Shaping an antibody against a Bacteroidota copper chaperone

The surface this antibody covers is made largely of two loops and the helices beside them. It offers exposed backbone for hydrogen bonding, a few greasy side chains, and charges of both signs. The target is a copper chaperone from Bacteroidota, possibly just one domain of it, and the binder is an antibody Fv.

Target sequence: MKTIELKIPNLKCMGCVNTVHSNLKKMDGVVNVDSNLSTKTTVVEYDENIVTPEAMVKTLGSIGYPVE

Starting design: VH: EVQLVESGGGLVQPGGSLRLSCAASGFSLSFFSIHWVRQAPGQGLEWVAYIRARFDIISYADSVKGRFTISADTSKNTAYLQMNSLRAEDTAVYYCARKMPPSESYYYEYGLAYWGQGTLVTVSS VL: DIQMTQSPSSLSASVGDRVTITCRASQSIGYSLAWYQQKPGKAPKLLIYSATNLASGVPSRFSGSRSGTDFTLTISSLQPEDFATYYCQQEDIVTQEITFGQGTKVEIK

The two are predicted to dock like this:
């Protein structure tokens, strides 16, 4: 189990948070997702043997939320 | 060592109900989604439903919305498909399936790598 | 809704032939496509994942390719065990909903 913090500049409102969360939560291996709108960050707890940070980044990029 | 076993199929009259089970071993439903896929006799594959049990994320094919309910009990590592208001066109072998994880890729992998043996549901008067 | 048009619906071929099966997506799906082999009375077997990658244990005579919204499964030299029905499958990255092609039955000539 690992945790990663993703900086997401387009994270601007609760609608953005809901979209990011729903798309990350669908990914196998993801077990927790939390966002901070003030810092525009999303913290993901995941099983590193099932999912990778690069898969998260690609998924978010494809839905208009690219990660820095 | 990943294994999926469906059960609960049988003969049922139109309008009846049936509950299918998908017992998983070798992995945890807390980490993996389960898909249900069906195949009518002599026909192609049709996706039915999906559950990401950890977050209670659920989706259904239009053909079964309002009639079928997917659920999971992570303590028993088992997914369920409750089928109500059954019709003749619901006659099929029902499979549960799981995606492969990315093992050497930085990208999300697309494909159902693990399938159960299937359970036959026959809806006939 | 994404529609998958799989062609041909059936074909006859001899051992050693090169076989090509196609799926066309109604809109861009990137690489969100898989190919399956199914023999009568058996569950489908994953052949190709993410449009182009061979699944574990799948012979190298199988390959997948993509050109825009057109996807191709190729069997370079058909073997007796390859007579089966083949399905493509896409996944909508946003909804996680899955659509299968209608299938291609490969029969012995």
């Amino acid at each position: 189990m690992k945790t990663i913090e993703l900086k997401i500049p387009n994270l601007k409102c609760m609608g953005c948070v809901n979209t990011v969360h729903s798309n990350l939560k669908k990914m196998d291996g993801v077990v927790n997702v939390d966002s901070n709108l003030s810092t525009k960050t999303t913290v993901v707890e995941y099983d590193e043997n099932i999912v990778t940070p690069e898969a998260m980044v690609k998924t978010l990029g494809s839905i208009g939320y690219p990660v820095e | 060592e990943v294994q999926l076993v469906e059960s609960g199929g049988g003969l049922v009259q139109p309008g009846g109900s049936l509950r299918l089970s998908c017992a998983a071993s070798g992995f945890s439903l807390s980490f993996f989604s389960i898909h249900w896929v069906r195949q009518a006799p002599g026909q192609g594959l049709e996706w039915v439903a999906y559950i990401r049990a950890r977050f209670d994320i659920i989706s259904y094919a239009d053909s079964v919305k309002g009639r079928f309910t997917i659920s999971a009990d992570t303590s028993k590592n088992t997914a369920y498909l409750q089928m109500n208001s059954l019709r003749a066109e619901d006659t099929a072998v029902y499979y549960c399936a799981r995606k492969m994880p990315p093992s050497e890729s930085y990208y999300y992998e697309y494909g159902l790598a693990y399938w159960g043996q299937g359970t036959l549901v026959t809806v006939s008067s | 809704d994404i529609q998958m048009t799989q062609s041909p619906s059936s074909l006859s071929a001899s051992v050693g032939d090169r076989v090509t099966i196609t799926c066309r997506a109604s809109q861009s799906i990137g690489y969100s496509l898989a190919w399956y082999q199914q023999k009568p009375g058996k569950a489908p077997k994953l052949l190709i994942y993410s449009a182009t990658n061979l699944a574990s244990g799948v012979p190298s005579r199988f390959s997948g390719s993509r050109s825009g919204t057109d996807f191709t499964l190729t069997i370079s030299s058909l073997q007796p065990e390859d007579f089966a029905t083949y399905y493509c499958q896409q996944e909508d990255i946003v909804t996680q909903e899955i659509t299968f092609g209608q299938g291609t039955k490969v029969e012995i000539k």

Residues are numbered sequentially along each chain, rather than by an antibody convention. Every structure and binding outcome here comes from computer prediction, and none has been measured.

1. What does heavy-chain Ser33→Trp + Arg52→Lys + Pro102→Gly do to the starting design? Ser33 hydrogen-bonds to the target's Asp28, Arg52 bonds to the backbone of the target's Lys25, Met27 and Val30, and Pro102 rests on the target's Ile50. The result is a far poorer predicted binder, with no reliable placement on the target. Tryptophan may be too bulky, and lysine cannot match arginine's fan of hydrogen-bond donors, but the blame cannot be assigned to one edit.

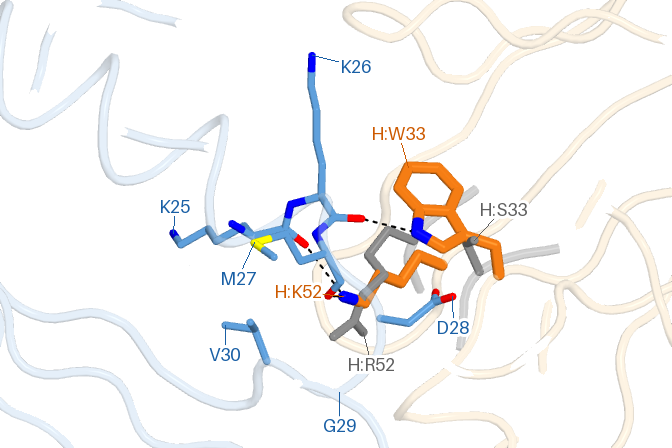
Heavy-chain Arg52→Lys + Ser33→Trp beside target Lys25 through Val30, with old side chains gray, new ones orange and target residues blue. These views use one predicted model apiece and draw its polar contacts as dashes; a bond that most other predictions lack is treated as absent in the text.

2. How does heavy-chain Arg54→Tyr fare? The arginine, in CDR-H2, lies against the target's Val31 and hydrogen-bonds to its backbone. This design is a poorer predicted binder than the start. Tyrosine keeps the packing but loses the bond, which may account for the drop.

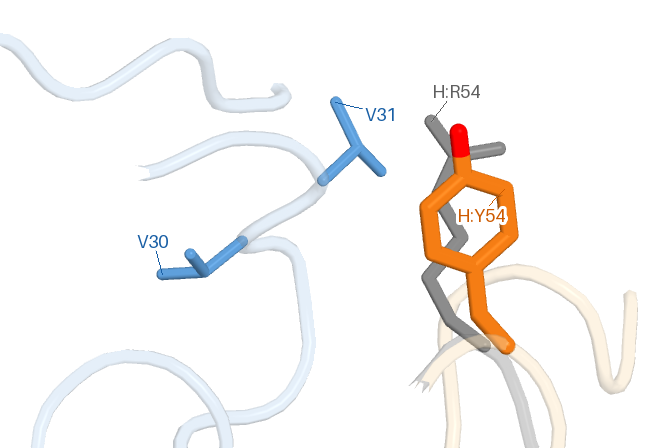
Heavy-chain Arg54→Tyr with target Val30 and Val31.

3. What comes of heavy-chain Phe32→His + Tyr50→Glu + Tyr107→Asp? On the target, Phe32 leans on Asp28 and Ile50, Tyr50 bonds to the Lys26 backbone, and Tyr107 lies against Lys58. Together the edits make a poorer predicted binder. His32 hydrogen-bonds to Asp28 and still meets Ile50, and Asp107 forms a salt bridge with Lys58, but Glu50 has no lasting contact. Exposed polar pairs compete with water, so these gains may not repay the loss of three aromatic side chains and a backbone bond.

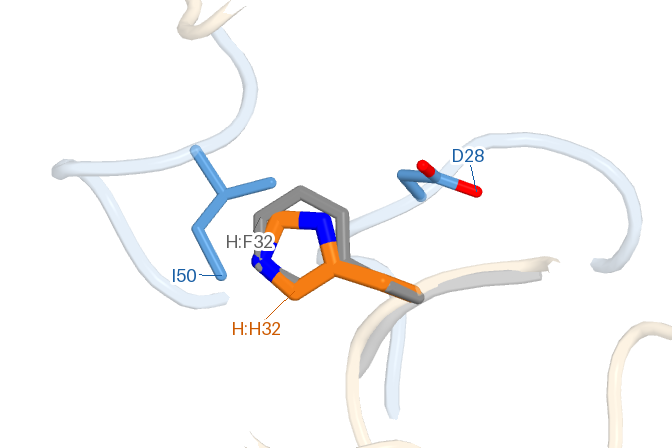
Heavy-chain Phe32→His with target Asp28 and Ile50.

4. What about heavy-chain Phe31→Leu? This CDR-H1 ring touches the target's Met1, Val31, Asp47 and Ile50, while its backbone bonds to that of the target's Gly29. The design is a better predicted binder and becomes the best design so far. Leucine retains only the Gly29 bond and the Ile50 packing, so the contacts do not explain the gain. Perhaps the smaller side chain fits more comfortably.

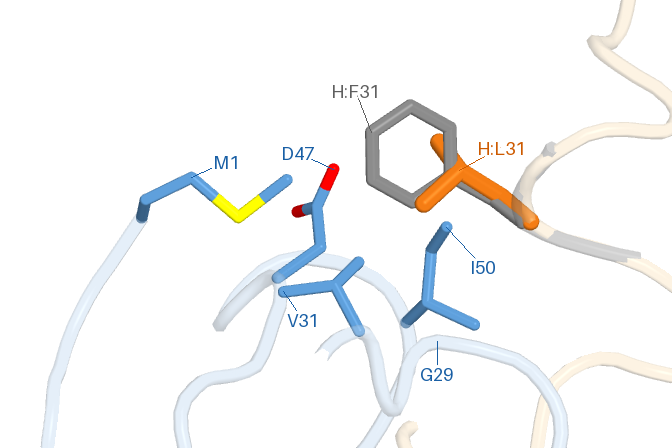
Heavy-chain Phe31→Leu with target Met1, Gly29, Val31, Asp47 and Ile50.

5. With Leu31 in place, what is the effect of light-chain Glu91→Ile? The glutamate, in CDR-L3, makes no consistent contact with the target. We get a better predicted binder, and this edit is kept too. Isoleucine makes no consistent contact either, so any benefit is presumably indirect, perhaps through the packing of the antibody's own loops.

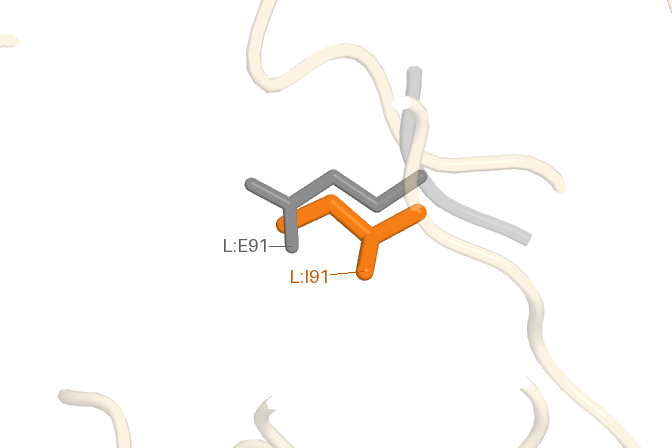
Light-chain Glu91→Ile, with no target residue near enough to draw.

6. How does heavy-chain Arg54→Tyr behave on this background? Arginine still grips both the side chain and the backbone of the target's Val31. Once more the design is a poorer predicted binder than the best design so far. Only the packing survives, again suggesting that the bond is useful in this setting.

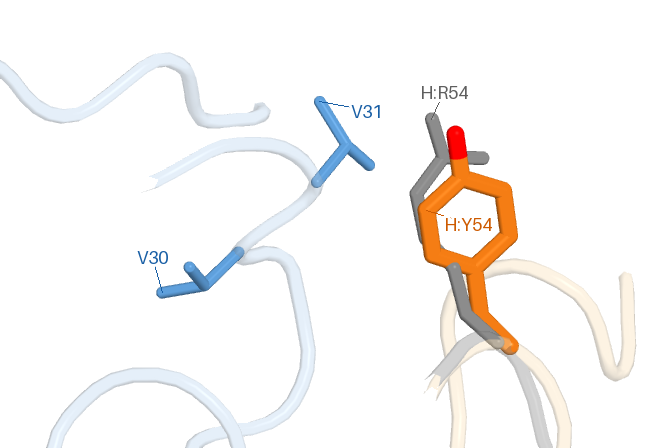
Heavy-chain Arg54→Tyr beside target Val30 and Val31.

7. Where does heavy-chain Phe32→Met + Ser33→Tyr + Tyr110→Phe lead? Phe32 covers the target's Asp28 and Ile50, Ser33 bonds to that same aspartate, and Tyr110 just grazes the target's Met27. This is a far poorer predicted binder, and no trustworthy complex emerges. As in design 1, a large ring replaces Ser33, which makes crowding there a suspect, though the edits are not separated.

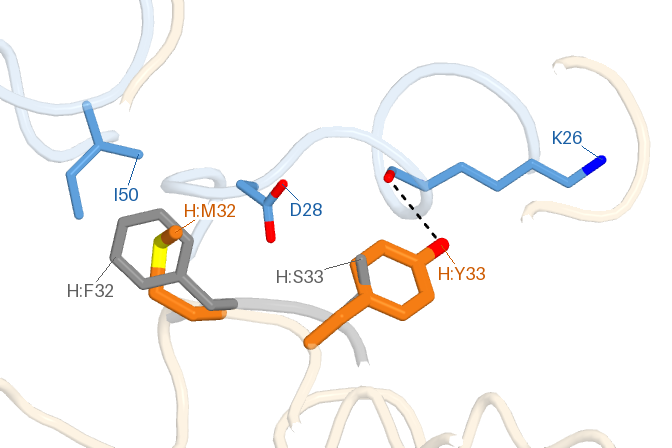
Heavy-chain Phe32→Met + Ser33→Tyr with target Lys26, Asp28 and Ile50.

8. What happens with heavy-chain Arg54→Tyr + Pro102→Ala + Tyr107→Asn? Arg54 holds the target's Val31, Pro102 now sits on the target's Ile50 and Val51, and Tyr107 no longer has a stable contact. The combination is a better predicted binder, and all three edits are carried forward. Tyr54 packs on Val31. In CDR-H3, Ala102 touches Val51 and bonds backbone to backbone with Ile50, while neighbouring Ser103 gains bonds to the target's Asn49 and Ile50 backbone. Asn107 bonds to the target's Thr52 and Glu54 and nestles against Glu54 and Ala55. Removing proline frees a backbone NH and may let the loop settle closer, although that edit is not tested alone.

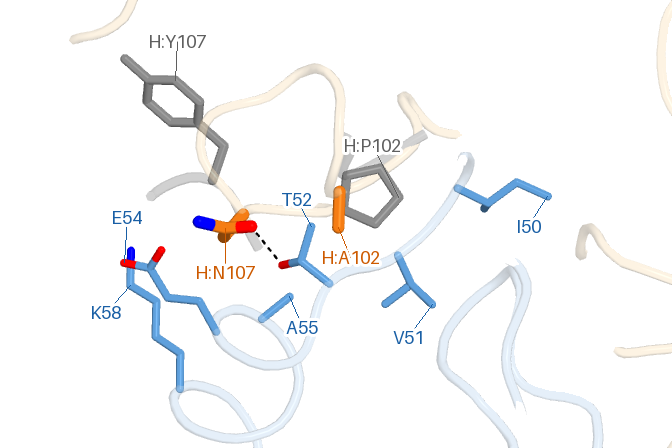
Heavy-chain Tyr107→Asn + Pro102→Ala with target Ile50, Val51, Thr52, Glu54, Ala55 and Lys58.

9. What does the reversal, heavy-chain Asn107→Tyr, tell us? Asparagine has the contacts with the target's Thr52, Glu54 and Ala55 just described. The design is about as good a predicted binder, and Asn107 stays. Tyrosine reaches the target's Lys58 instead, so asparagine's bonds appear replaceable. Since Arg54→Tyr hurts on its own, Pro102→Ala becomes the likeliest source of the previous gain.

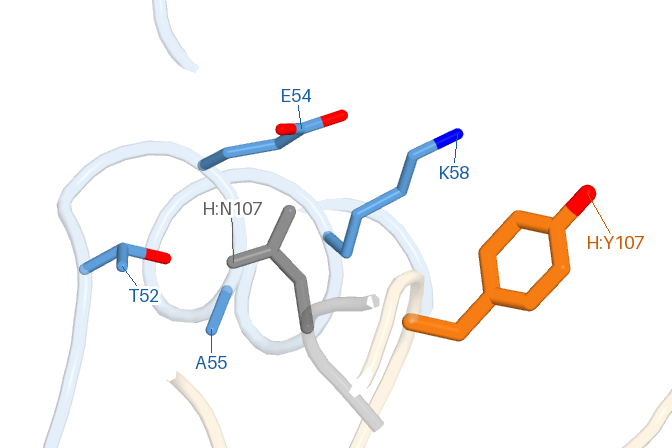
Heavy-chain Asn107→Tyr with target Thr52, Glu54, Ala55 and Lys58.

10. What follows from heavy-chain Phe55→Lys? The ring lies across the target's Lys25, Val30 and Val31. Here we have a far poorer predicted binder. Lysine merely brushes Lys25, and although heavy-chain Tyr54 now packs there, heavy-chain Ser103 loses a bond to the target's Ile50 and Asn107 loses its bond to the target's Thr52. A positive charge probably suits neither the greasy valines nor the nearby lysine.

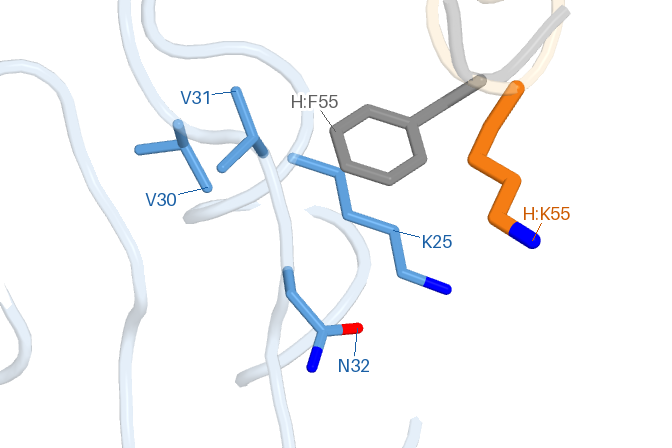
Heavy-chain Phe55→Lys with target Lys25, Val30, Val31 and Asn32.

11. And heavy-chain Tyr54→Phe? Tyrosine rests on the target's Val31. This makes neither a better nor a poorer predicted binder, so tyrosine remains. Phenylalanine packs on the same valine, suggesting that the hydroxyl adds little.

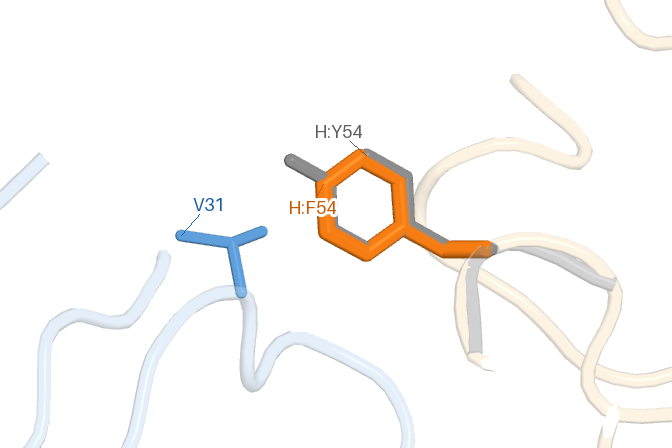
Heavy-chain Tyr54→Phe with target Val31.

12. How does heavy-chain Phe32→Ile turn out? Phenylalanine spans the target's Asp28 and Ile50. The edit yields a poorer predicted binder. Isoleucine touches both of them too, so the contacts alone give no explanation. A broad, flat ring may fill the space better than a branched chain.

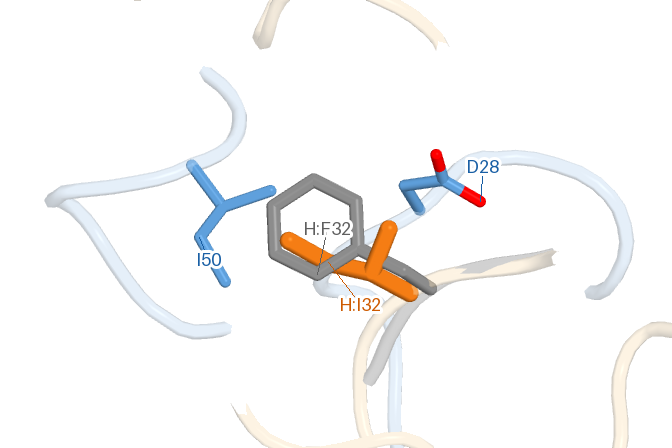
Heavy-chain Phe32→Ile with target Asp28 and Ile50.

13. What is the effect of heavy-chain Tyr106→Gln? In the best design so far, this tyrosine only skims the target's Lys58. The design is a comparable predicted binder and is not adopted. Glutamine's contact is just as faint, as might be expected at the rim of an interface.

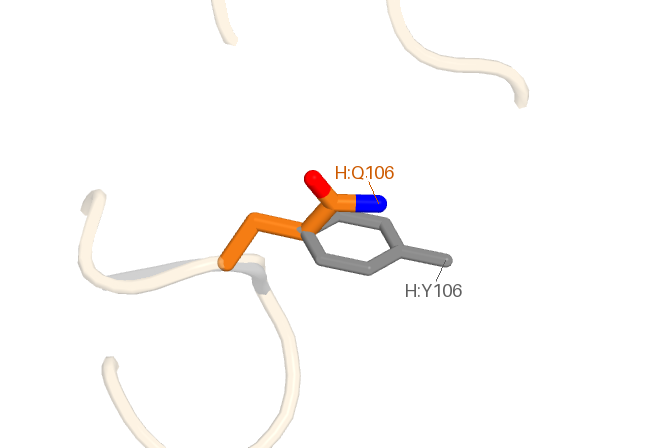
Heavy-chain Tyr106→Gln, with no target residue close enough to show.

14. What does light-chain Val94→Asn bring? Valine uses its backbone to hydrogen-bond to the target's Lys26. The outcome is an essentially equal predicted binder, and valine stays. Asparagine preserves the bond, which needs no particular side chain. Elsewhere, heavy-chain Glu109 loses a bond to the target's Asp28 backbone but also escapes that residue's like charge, and the two effects may cancel.

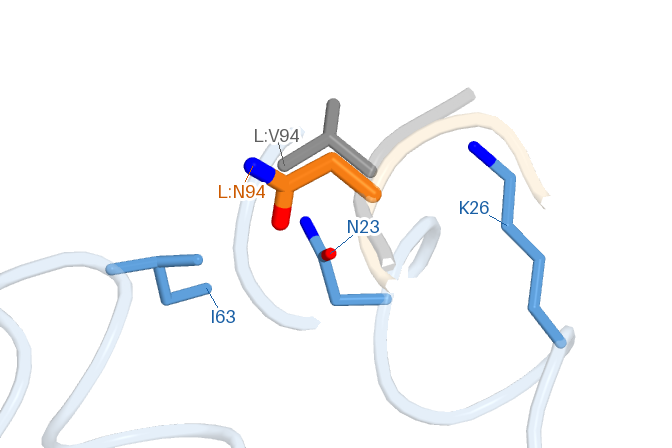
Light-chain Val94→Asn with target Asn23, Lys26 and Ile63.

15. How about heavy-chain Ser33→Arg? Serine bonds to the target's Asp28 through both backbone and side chain. The design is a far poorer predicted binder. Arginine does form a salt bridge with Asp28 and a bond to the target's Lys26 backbone, and the light chain gains some packing. However, heavy-chain Tyr50 and Arg52 lose their bonds to the backbone of the target's Lys26 and Lys25, respectively, and heavy-chain Pro101 leaves the target's Ile50. The long side chain seems to displace its neighbours, consistent with both earlier enlargements here.

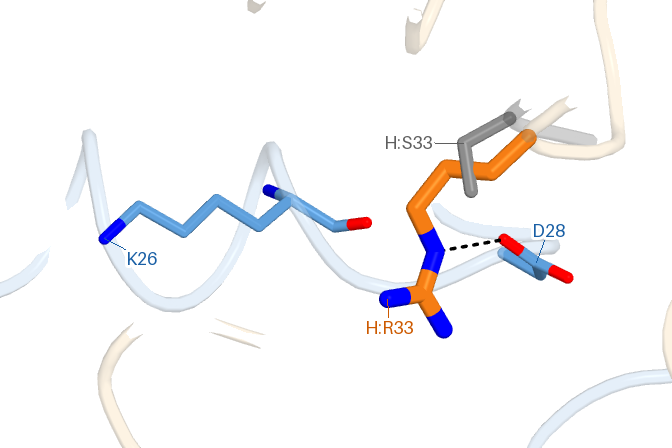
Heavy-chain Ser33→Arg with target Lys26 and Asp28.

16. What results from heavy-chain Tyr54→Leu + Phe55→Ala + light-chain Ile93→Leu? Tyr54 meets the target's Val31, Phe55 covers the target's Lys25, Val30 and Val31, and Ile93 lightly touches the target's Asn23, Lys26, Thr59 and Ser62. They give a poorer predicted binder. Leu54 keeps Val31 and heavy-chain Arg52 gains packing on Lys26, but Ala55 reaches only Lys25 and Leu93 has no persistent contact. Lost cover over the valines is a plausible cause, though it is not isolated.

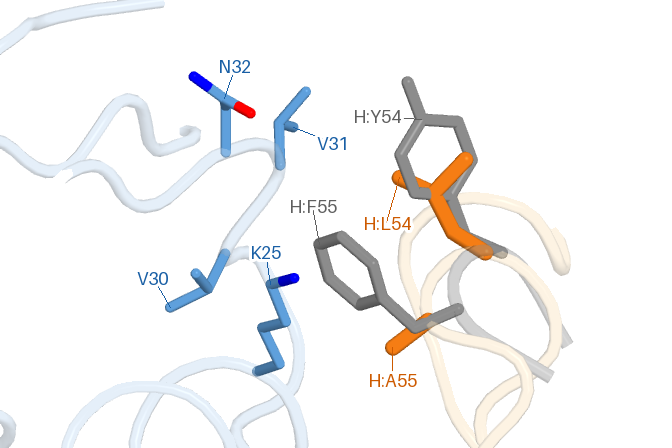
Heavy-chain Phe55→Ala + Tyr54→Leu with target Lys25, Val30, Val31 and Asn32.

17. What does heavy-chain Phe55→Met do? Again the edit replaces the ring over the target's Lys25, Val30 and Val31. This design is a poorer predicted binder. Methionine holds Lys25 and Val31 but misses Val30. All three replacements here lose that contact, so a hydrophobic side chain probably needs the ring's breadth as well.

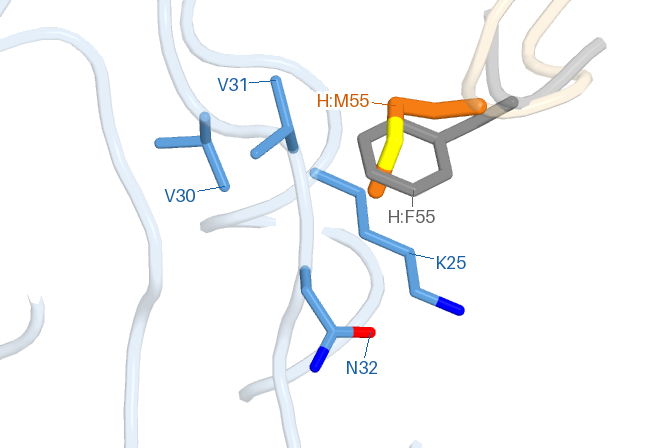
Heavy-chain Phe55→Met with target Lys25, Val30, Val31 and Asn32.

The best design overall is design 8, which carries heavy-chain Phe31→Leu + Arg54→Tyr + Pro102→Ala + Tyr107→Asn + light-chain Glu91→Ile. It is a far better predicted binder than the start, with a confidently modelled interface.

Final design: VH: EVQLVESGGGLVQPGGSLRLSCAASGFSLSLFSIHWVRQAPGQGLEWVAYIRAYFDIISYADSVKGRFTISADTSKNTAYLQMNSLRAEDTAVYYCARKMPASESYNYEYGLAYWGQGTLVTVSS VL: DIQMTQSPSSLSASVGDRVTITCRASQSIGYSLAWYQQKPGKAPKLLIYSATNLASGVPSRFSGSRSGTDFTLTISSLQPEDFATYYCQQIDIVTQEITFGQGTKVEIK

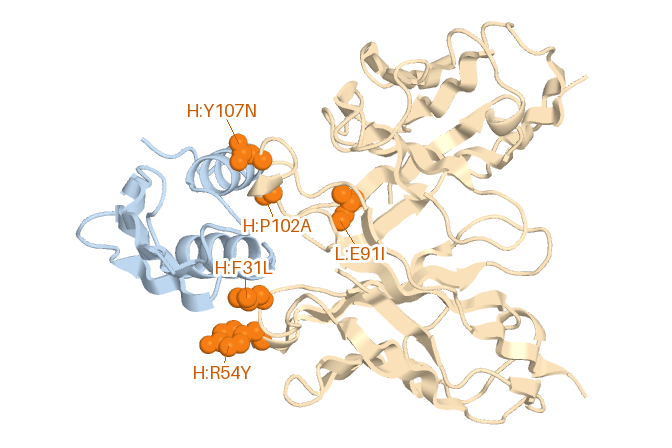
The whole final complex, with the target pale blue, the binder pale orange and side chains that differ from the start as orange spheres.

So what does this target want? The predictions favor hydrogen bonds along its Lys25 to Val30 stretch, supplied by a small heavy-chain Ser33 with Tyr50 and Arg52 beside it. They favor heavy-chain phenylalanines at 32, over the target's Asp28 and Ile50, and at 55, over its Lys25, Val30 and Val31. Leucine is preferred to phenylalanine at heavy-chain 31, and isoleucine to glutamate at light-chain 91. In CDR-H3 they favor backbone pairing with the target's Ile50, probably enabled by alanine at 102. Heavy-chain 54 then accepts tyrosine or phenylalanine, while heavy-chain 106 and 107 and light-chain 94 tolerate the swaps tried.

The predictions argue against bulk at heavy-chain 33, against giving up the rings at 32 and 55, especially for a positive charge at 55, and against buying a salt bridge at the cost of established backbone bonds.